# A nanobody against RNA polymerase subunit omega

The starting design is a nanobody that sits against a largely helical face of the omega subunit of bacterial DNA-directed RNA polymerase.

Target sequence: MARITVEDCLARIGDDNRFALVHLAVERIRQHRNGEPFLVEGKNKEIVMTLREIAAGKVSFDNIFDLPEQRRAQQEAEAAAATETEPENGEEAA

Starting nanobody: EVQLLESGGGEVQPGGSLRLSCAASGFTISSYLVSWYRQAPGKQREWVSTIDEGGLTIYAESVKGRFTISRDNAKNTLYLQMSSLRAEDTAVYYCATSKSTREGRRLIYGKGYWGQGTLVTVKP

Predicted complex (target, then binder):
Amino acid sequence: MARITVEDCLARIGDDNRFALVHLAVERIRQHRNGEPFLVEGKNKEIVMTLREIAAGKVSFDNIFDLPEQRRAQQEAEAAAATETEPENGEEAA
Amino acid sequence: EVQLLESGGGEVQPGGSLRLSCAASGFTISSYLVSWYRQAPGKQREWVSTIDEGGLTIYAESVKGRFTISRDNAKNTLYLQMSSLRAEDTAVYYCATSKSTREGRRLIYGKGYWGQGTLVTVKP
Repeated sequence: MARITVEDCLARIGDDNRFALVHLAVERIRQHRNGEPFLVEGKNKEIVMTLREIAAGKVSFDNIFDLPEQRRAQQEAEAAAATETEPENGEEAA
Repeated sequence: EVQLLESGGGEVQPGGSLRLSCAASGFTISSYLVSWYRQAPGKQREWVSTIDEGGLTIYAESVKGRFTISRDNAKNTLYLQMSSLRAEDTAVYYCATSKSTREGRRLIYGKGYWGQGTLVTVKP
């Protein structure tokens, strides 16, 4: 791991959470591998991008499970707006 | 009670291979996030690799492509297959486990458990 990126993460989540950082990173990597977008720009490898999200405060213990729900809610709102303007054969609900 | 026992360490030449084992008792290894860490003399303990409950694996960049983490649920045992070993890999290797759960919108993290370590020495 990049030393600066790790120190930035610890500043966000607290020094006594150094080993807990792995739990947060693993959960976020699982989300990314299931299609969730990175919330930071860059061409870093997966773990570094994930650490950068944490260091930027975009991913935390308090919001990690909100992120997929927020993205789905955004996508549903965009789909509802598109349906209103372009009636189409819908996908099966449910 | 939770116990972790590492084995498989030893001396090896550069470019060689070793397989470390971590036998778990007191819990089911597949229900926990389990990791390898290492500590070289005079350095802080550093994360090496993790396998989660669903089998997702991640690696520190310094070992990616050379080390493979795995587990055998029937034997309740965690493994680290190390290959292309370098002098920089010399360290005491520890297995560690921890558990987290979702509580509402938060990820709740409990303190984990550590093994006693197994020494890996890669000769210069």

All structures and binding effects here come from computation, not experiment. Numbering is sequential along each chain, with no antibody scheme.

The binder's framework aromatics Tyr37, Trp47 and Trp114 cover target Phe19 and Val22. CDR2 lies along target Val26, Ile29, Arg30 and Arg33, while CDR3 surrounds target His23 and reaches the stretch from Phe61 to Glu69. Each round mutates the incumbent, the best binder so far.

## CDR2 and CDR3 along the helical face

Round 1 pairs Ile58→Val with Gly112→Pro. Ile58 touches target Val26 and Ile29, and Gly112 has no stable contact. Against the starting design, the pair likely wins on binding, and both mutations are carried forward. Val58 keeps target Ile29, Pro112 makes no lasting contact, and binder Gln44 gains a hydrogen bond to target Arg18. Proline may stiffen CDR3, but neither mutation can be credited alone.

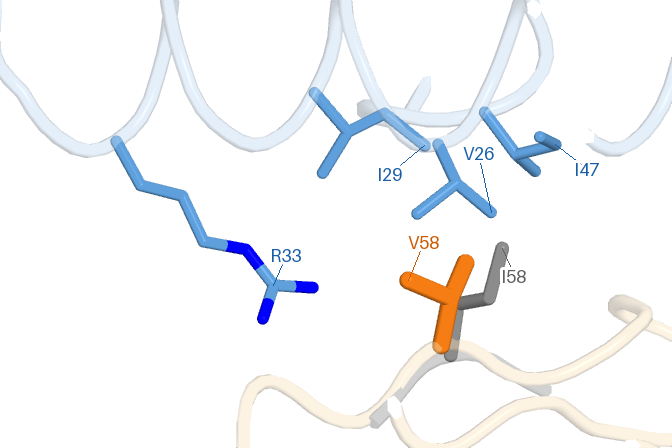
Ile58→Val beside target Val26, Ile29, Arg33 and Ile47, with the old side chain gray, the new one orange and target residues blue. In every panel, a dashed line is a polar contact in that particular model; the text follows the consensus of the predictions, so the two can differ.

Round 2 combines Ser98→Arg and Leu107→Tyr. Ser98 hydrogen-bonds to target His23, and Leu107 nestles among target His23, Leu24, Phe61 and Phe65, bonding backbone to backbone with Phe61. When introduced into this binder, the pair is predicted to impair binding. Arg98 only grazes the target. Tyr107 keeps target Phe65 and hydrogen-bonds to Glu27, but loses leucine's other contacts. Either replacement may be too large for its site.

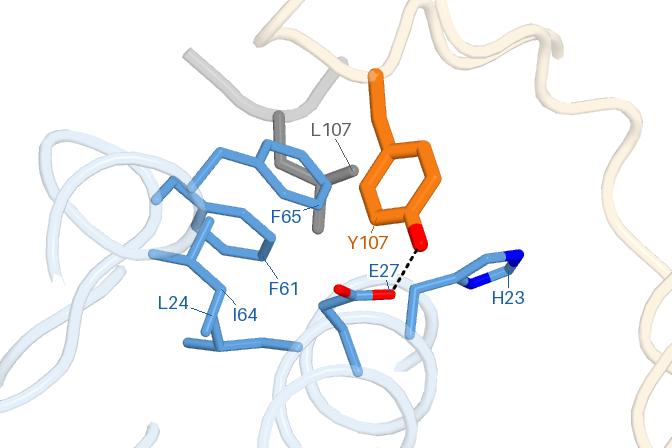
Leu107→Tyr among target His23, Leu24, Glu27, Phe61 and Phe65.

Round 3 makes Ser98→Asp and Arg106→Pro. Ser98 bonds to target His23, while Arg106 lies against target Phe61 and forms a salt bridge with Asp62. As for this pair, the binder ends up binding worse in the model. Asp98 retains the hydrogen bond, but Pro106 has no steady partner, and binder Leu107 loses its backbone bond to target Phe61. The missing charge or a distorted loop could be responsible.

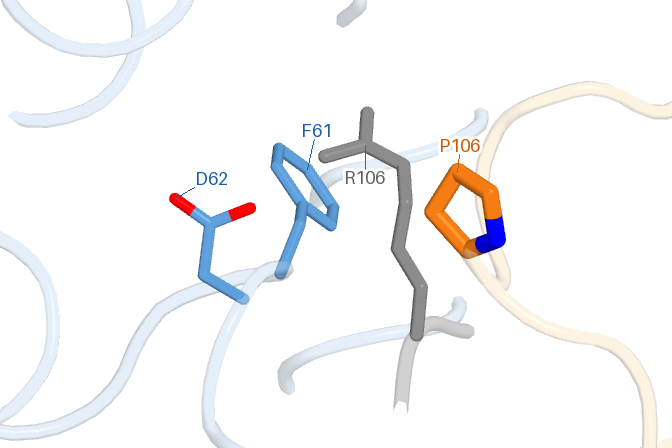
Arg106→Pro beside target Phe61 and Asp62.

Round 4 examines Val58→Met, where valine touches target Ile29. Predicted binding is diminished by it. Met58 reaches target Val26, Ile29 and Ile47, but binder Thr57 loses its backbone hydrogen bond to target Arg33, and binder Thr50 and Glu61 lose packing. The longer side chain seems to gain contact at its neighbors' expense.

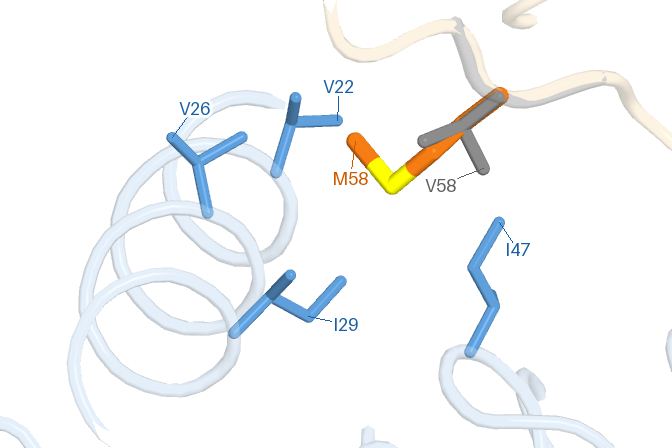
Val58→Met near target Val22, Val26, Ile29 and Ile47, with the old binder laid onto the new pose.

Round 5 is Arg102→His. The arginine rests on target Phe65 and forms a salt bridge with Glu69. The computed effect is neutral for binding, so the incumbent stays. His102 keeps the Phe65 contact without the salt bridge, suggesting that this charge pair adds little.

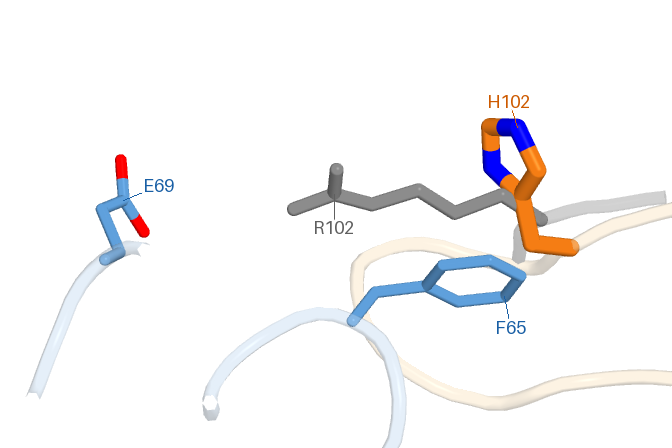
Arg102→His beside target Phe65 and Glu69.

## Around target Val26 and Arg30

Round 6 makes Asp52→Trp, at a residue that forms a salt bridge with target Arg30. If tested, it should come out behind the incumbent. Trp52 leans on target Val26 and Arg30, while binder Ser100 and Leu107 lose contact with target His23. Bulk appears to be a poor substitute for a negative charge opposite the arginine.

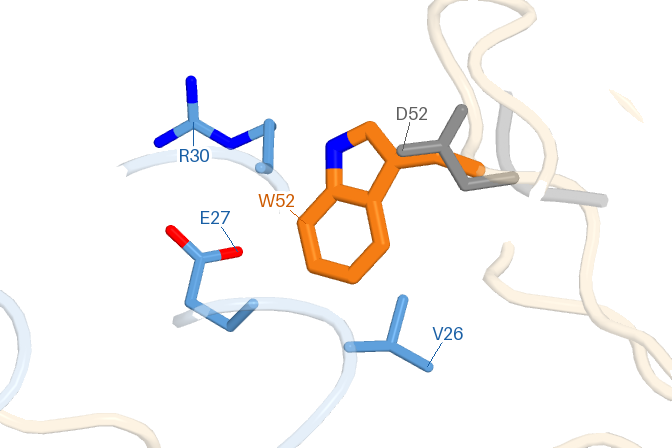
Asp52→Trp beside target Val26, Glu27 and Arg30.

Round 7 tries Leu33→Gln in CDR1, where leucine touches target His23 and Val26. Against the incumbent, it likely ties on binding, and it is not kept. Gln33 touches the same residues, so reach may matter more than hydrophobicity here.

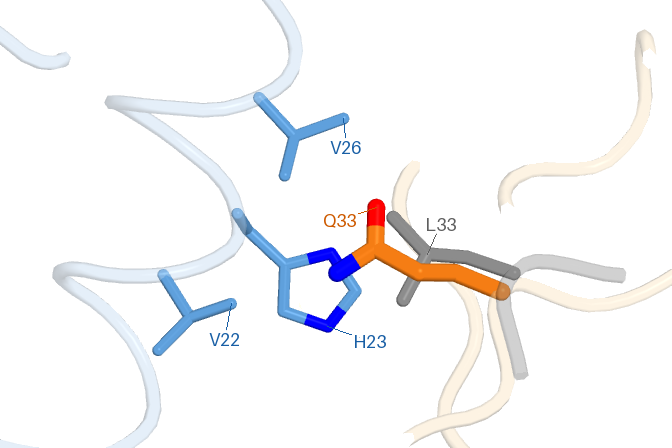
Leu33→Gln beside target Val22, His23 and Val26.

Round 8 is Thr50→Met, at a threonine that sits against target Val26. When introduced, it is expected to impair binding. Met50 still meets that valine, and binder Glu53 gains a salt bridge to target Arg30, so the contacts do not explain the loss.

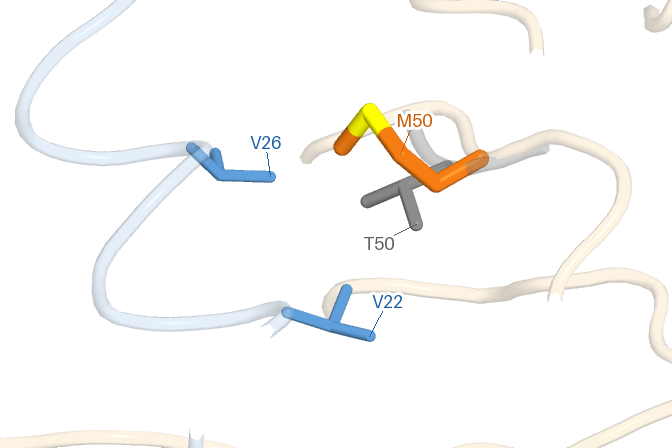
Thr50→Met beside target Val22 and Val26.

Round 9 makes Thr50→Asp at the same contact with target Val26. With this mutation, the binder ends up with far worse predicted binding. The model cannot place it reliably, so no new contacts can be read. Aspartate is close to threonine in size, which points to the cost of burying a charge against a nonpolar surface.

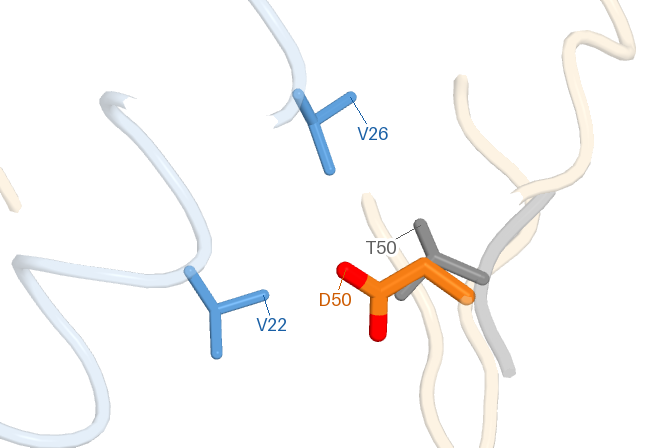
Thr50→Asp with target Val22 and Val26.

## The His23 and Phe65 patch and the CDR2 flank

Round 10 examines Arg102→Lys with Tyr109→Trp. Arg102 engages target Phe65 and Glu69, and Tyr109 covers target Ala20 and His23. Modelled binding is essentially unaffected, and neither mutation is kept. Lys102 retains only Phe65, while Trp109 adds target Phe61 to tyrosine's contacts. Both changes may be minor, or they may cancel.

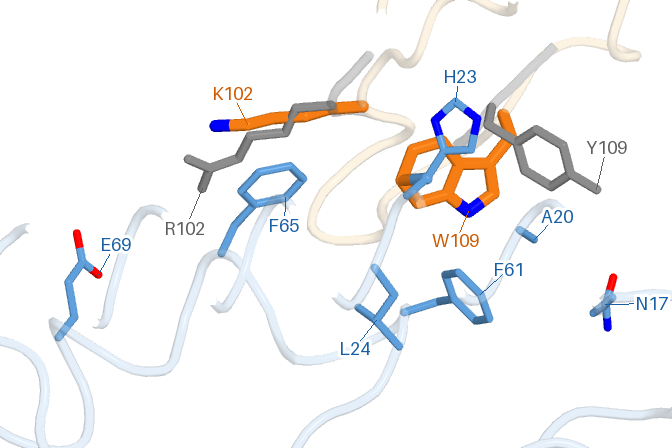
Tyr109→Trp and Arg102→Lys with target Ala20, His23, Phe61, Phe65 and Glu69.

Round 11 pairs Leu56→Pro with Leu107→Ile. Leu56 lies along target Arg30 and Arg33, and Leu107 sits among target His23, Leu24, Phe61 and Phe65. The predicted effect is unfavorable for binding, and no dependable bound arrangement emerges. Proline could bend CDR2, or isoleucine's branch near the backbone could fit poorly, but the two cannot be separated.

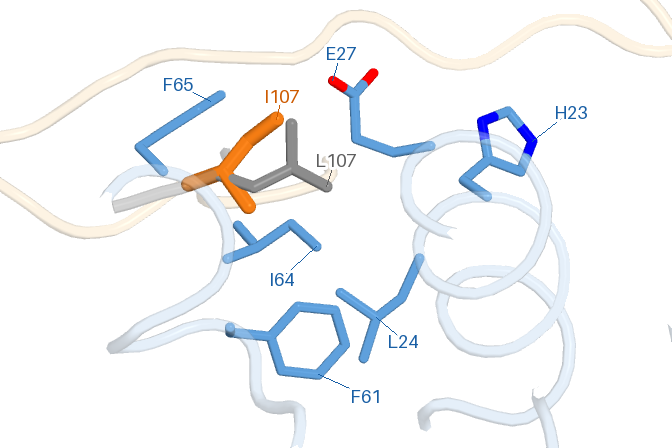
Leu107→Ile with target His23, Leu24, Phe61 and Phe65.

Round 12 combines Thr50→Tyr and Asp52→Thr. The old residues supply a contact with target Val26 and the salt bridge to target Arg30, respectively. If tested, the pair should come out far behind the incumbent. Its placement on the target is uncertain. A large ring in a tight site and the loss of the acid are both plausible causes.

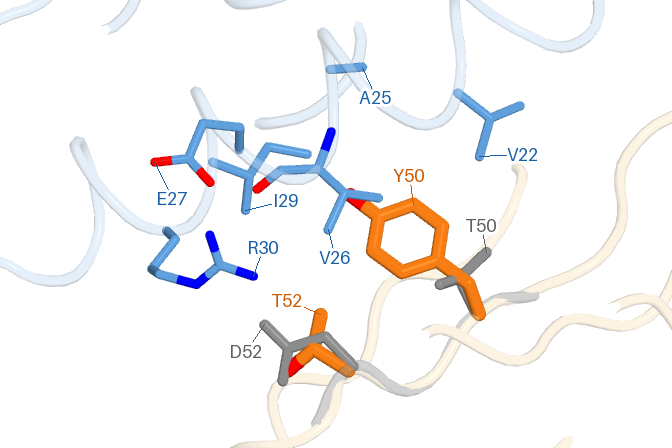
Thr50→Tyr and Asp52→Thr, laid onto the earlier design's pose, near target Val22, Val26, Ile29 and Arg30.

Round 13 makes Tyr109→Ile, replacing the ring over target Ala20 and His23. Against the incumbent, it likely wins on binding, and it is carried forward. Ile109 keeps both contacts and adds target Phe19. Binder Ser98 also reaches Phe19, though it loses its hydrogen bond to target His23. A compact nonpolar side chain may let the loop settle more snugly on this patch.

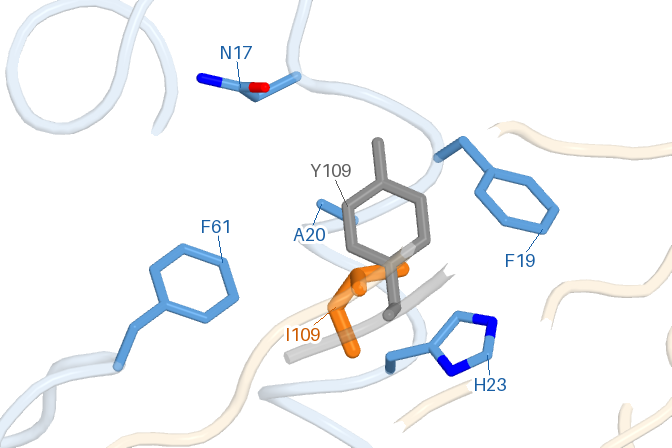
Tyr109→Ile among target Phe19, Ala20, His23 and Phe61.

## The CDR3 tip and the central helical face

Round 14 is Arg105→Gly. The arginine forms salt bridges with target Asp66 and Glu69. When introduced into this binder, the mutation is predicted to improve binding, and it is kept. Gly105 makes backbone-to-backbone hydrogen bonds with target Ile64 and Phe65. Glycine's small size and flexibility probably allow a close approach worth more than the salt bridges.

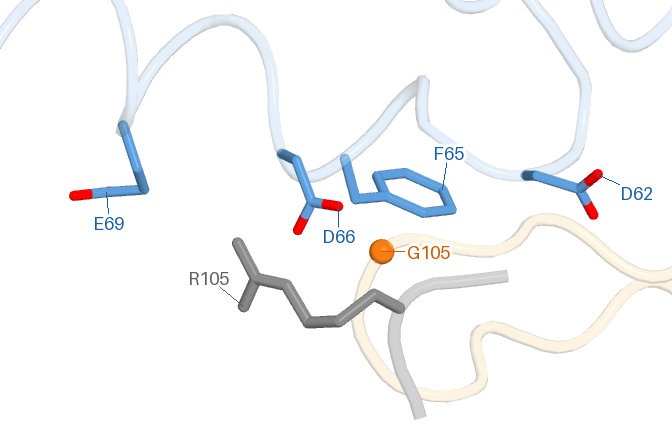
Arg105→Gly beside target Asp62, Phe65, Asp66 and Glu69.

Round 15 pairs Ser35→Tyr in CDR1 with Gly105→Ile. Ser35 only brushes target Val22, and Gly105 bonds to the backbone of target Ile64 and Phe65. As for this pair, predicted binding ends up worse. Tyr35 meets target Phe19 and Val22 and hydrogen-bonds to His23. Ile105 touches target Phe65 and Asp66 but loses the Ile64 bond. Binder Tyr37, Leu107 and Ile109 each give up a contact, so the added bulk may disturb the existing fit.

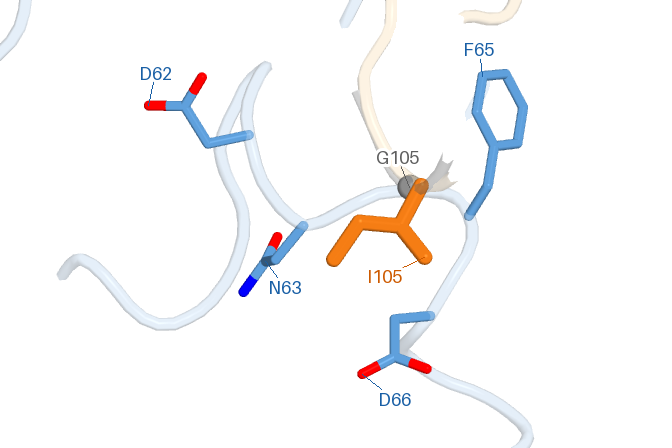
Gly105→Ile beside target Asp62, Asn63, Phe65 and Asp66.

Round 16 examines Val58→Leu. In this incumbent, the valine touches target Val26, Ile29 and Ile47. Computed binding is about unchanged, so valine stays. Leu58 keeps only Ile29, while binder Thr50 shifts to target Val22 and binder Asp52 picks up target Val26. These adjustments may offset the lost packing.

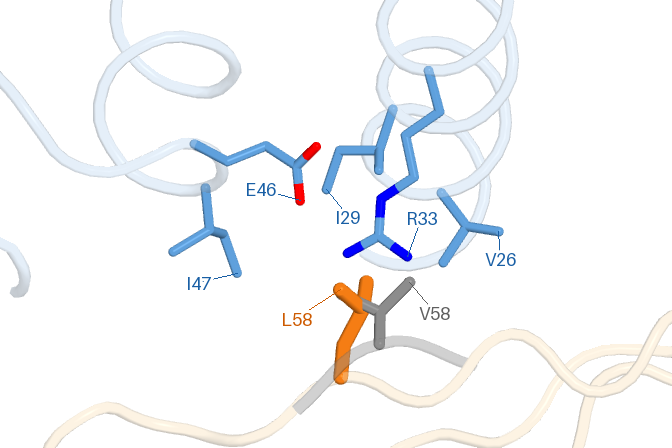
Val58→Leu beside target Val26, Ile29, Arg33 and Ile47.

## The whole interface

The best design is the round 14 binder, carrying Ile58→Val, Arg105→Gly, Tyr109→Ile and Gly112→Pro. It is predicted to bind far better than the start, with moderate confidence in the modelled interface.

Final nanobody: EVQLLESGGGEVQPGGSLRLSCAASGFTISSYLVSWYRQAPGKQREWVSTIDEGGLTVYAESVKGRFTISRDNAKNTLYLQMSSLRAEDTAVYYCATSKSTREGGRLIIGKPYWGQGTLVTVKP

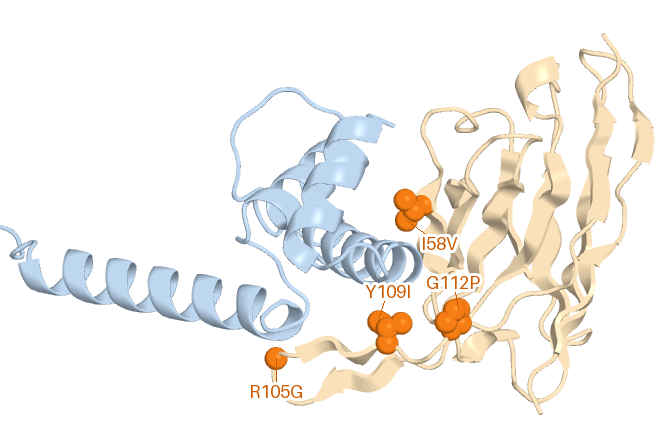
The final complex, with the target pale blue, the binder pale orange and side chains that differ from the start as orange spheres.

The predictions favor nonpolar cover for target Phe19, Ala20 and Val22, supplied by binder Tyr37, Trp47, Ile109, Pro112 and Trp114. In CDR3, they favor a small hydrogen-bonding residue, Ser98, at target His23, and Leu107 against target Leu24 and Phe65. Binder Gly105 pairs with the target backbone, and binder Arg106 faces target Asp62. In CDR2, they favor small, uncharged Thr50 at target Val26, acidic Asp52 opposite target Arg30, and valine or leucine at position 58 against target Ile29.

Binder positions 33 and 102 tolerate the substitutions tried. The predictions argue against charge or bulk at 50, tryptophan at 52 and methionine at 58. On evidence from paired mutations only, they also discourage proline at 56 or 106, bulk at 35 or 105, and replacing Ser98 or Leu107. Across this surface, they tend to favor close fit and intact backbone hydrogen bonds over larger side chains.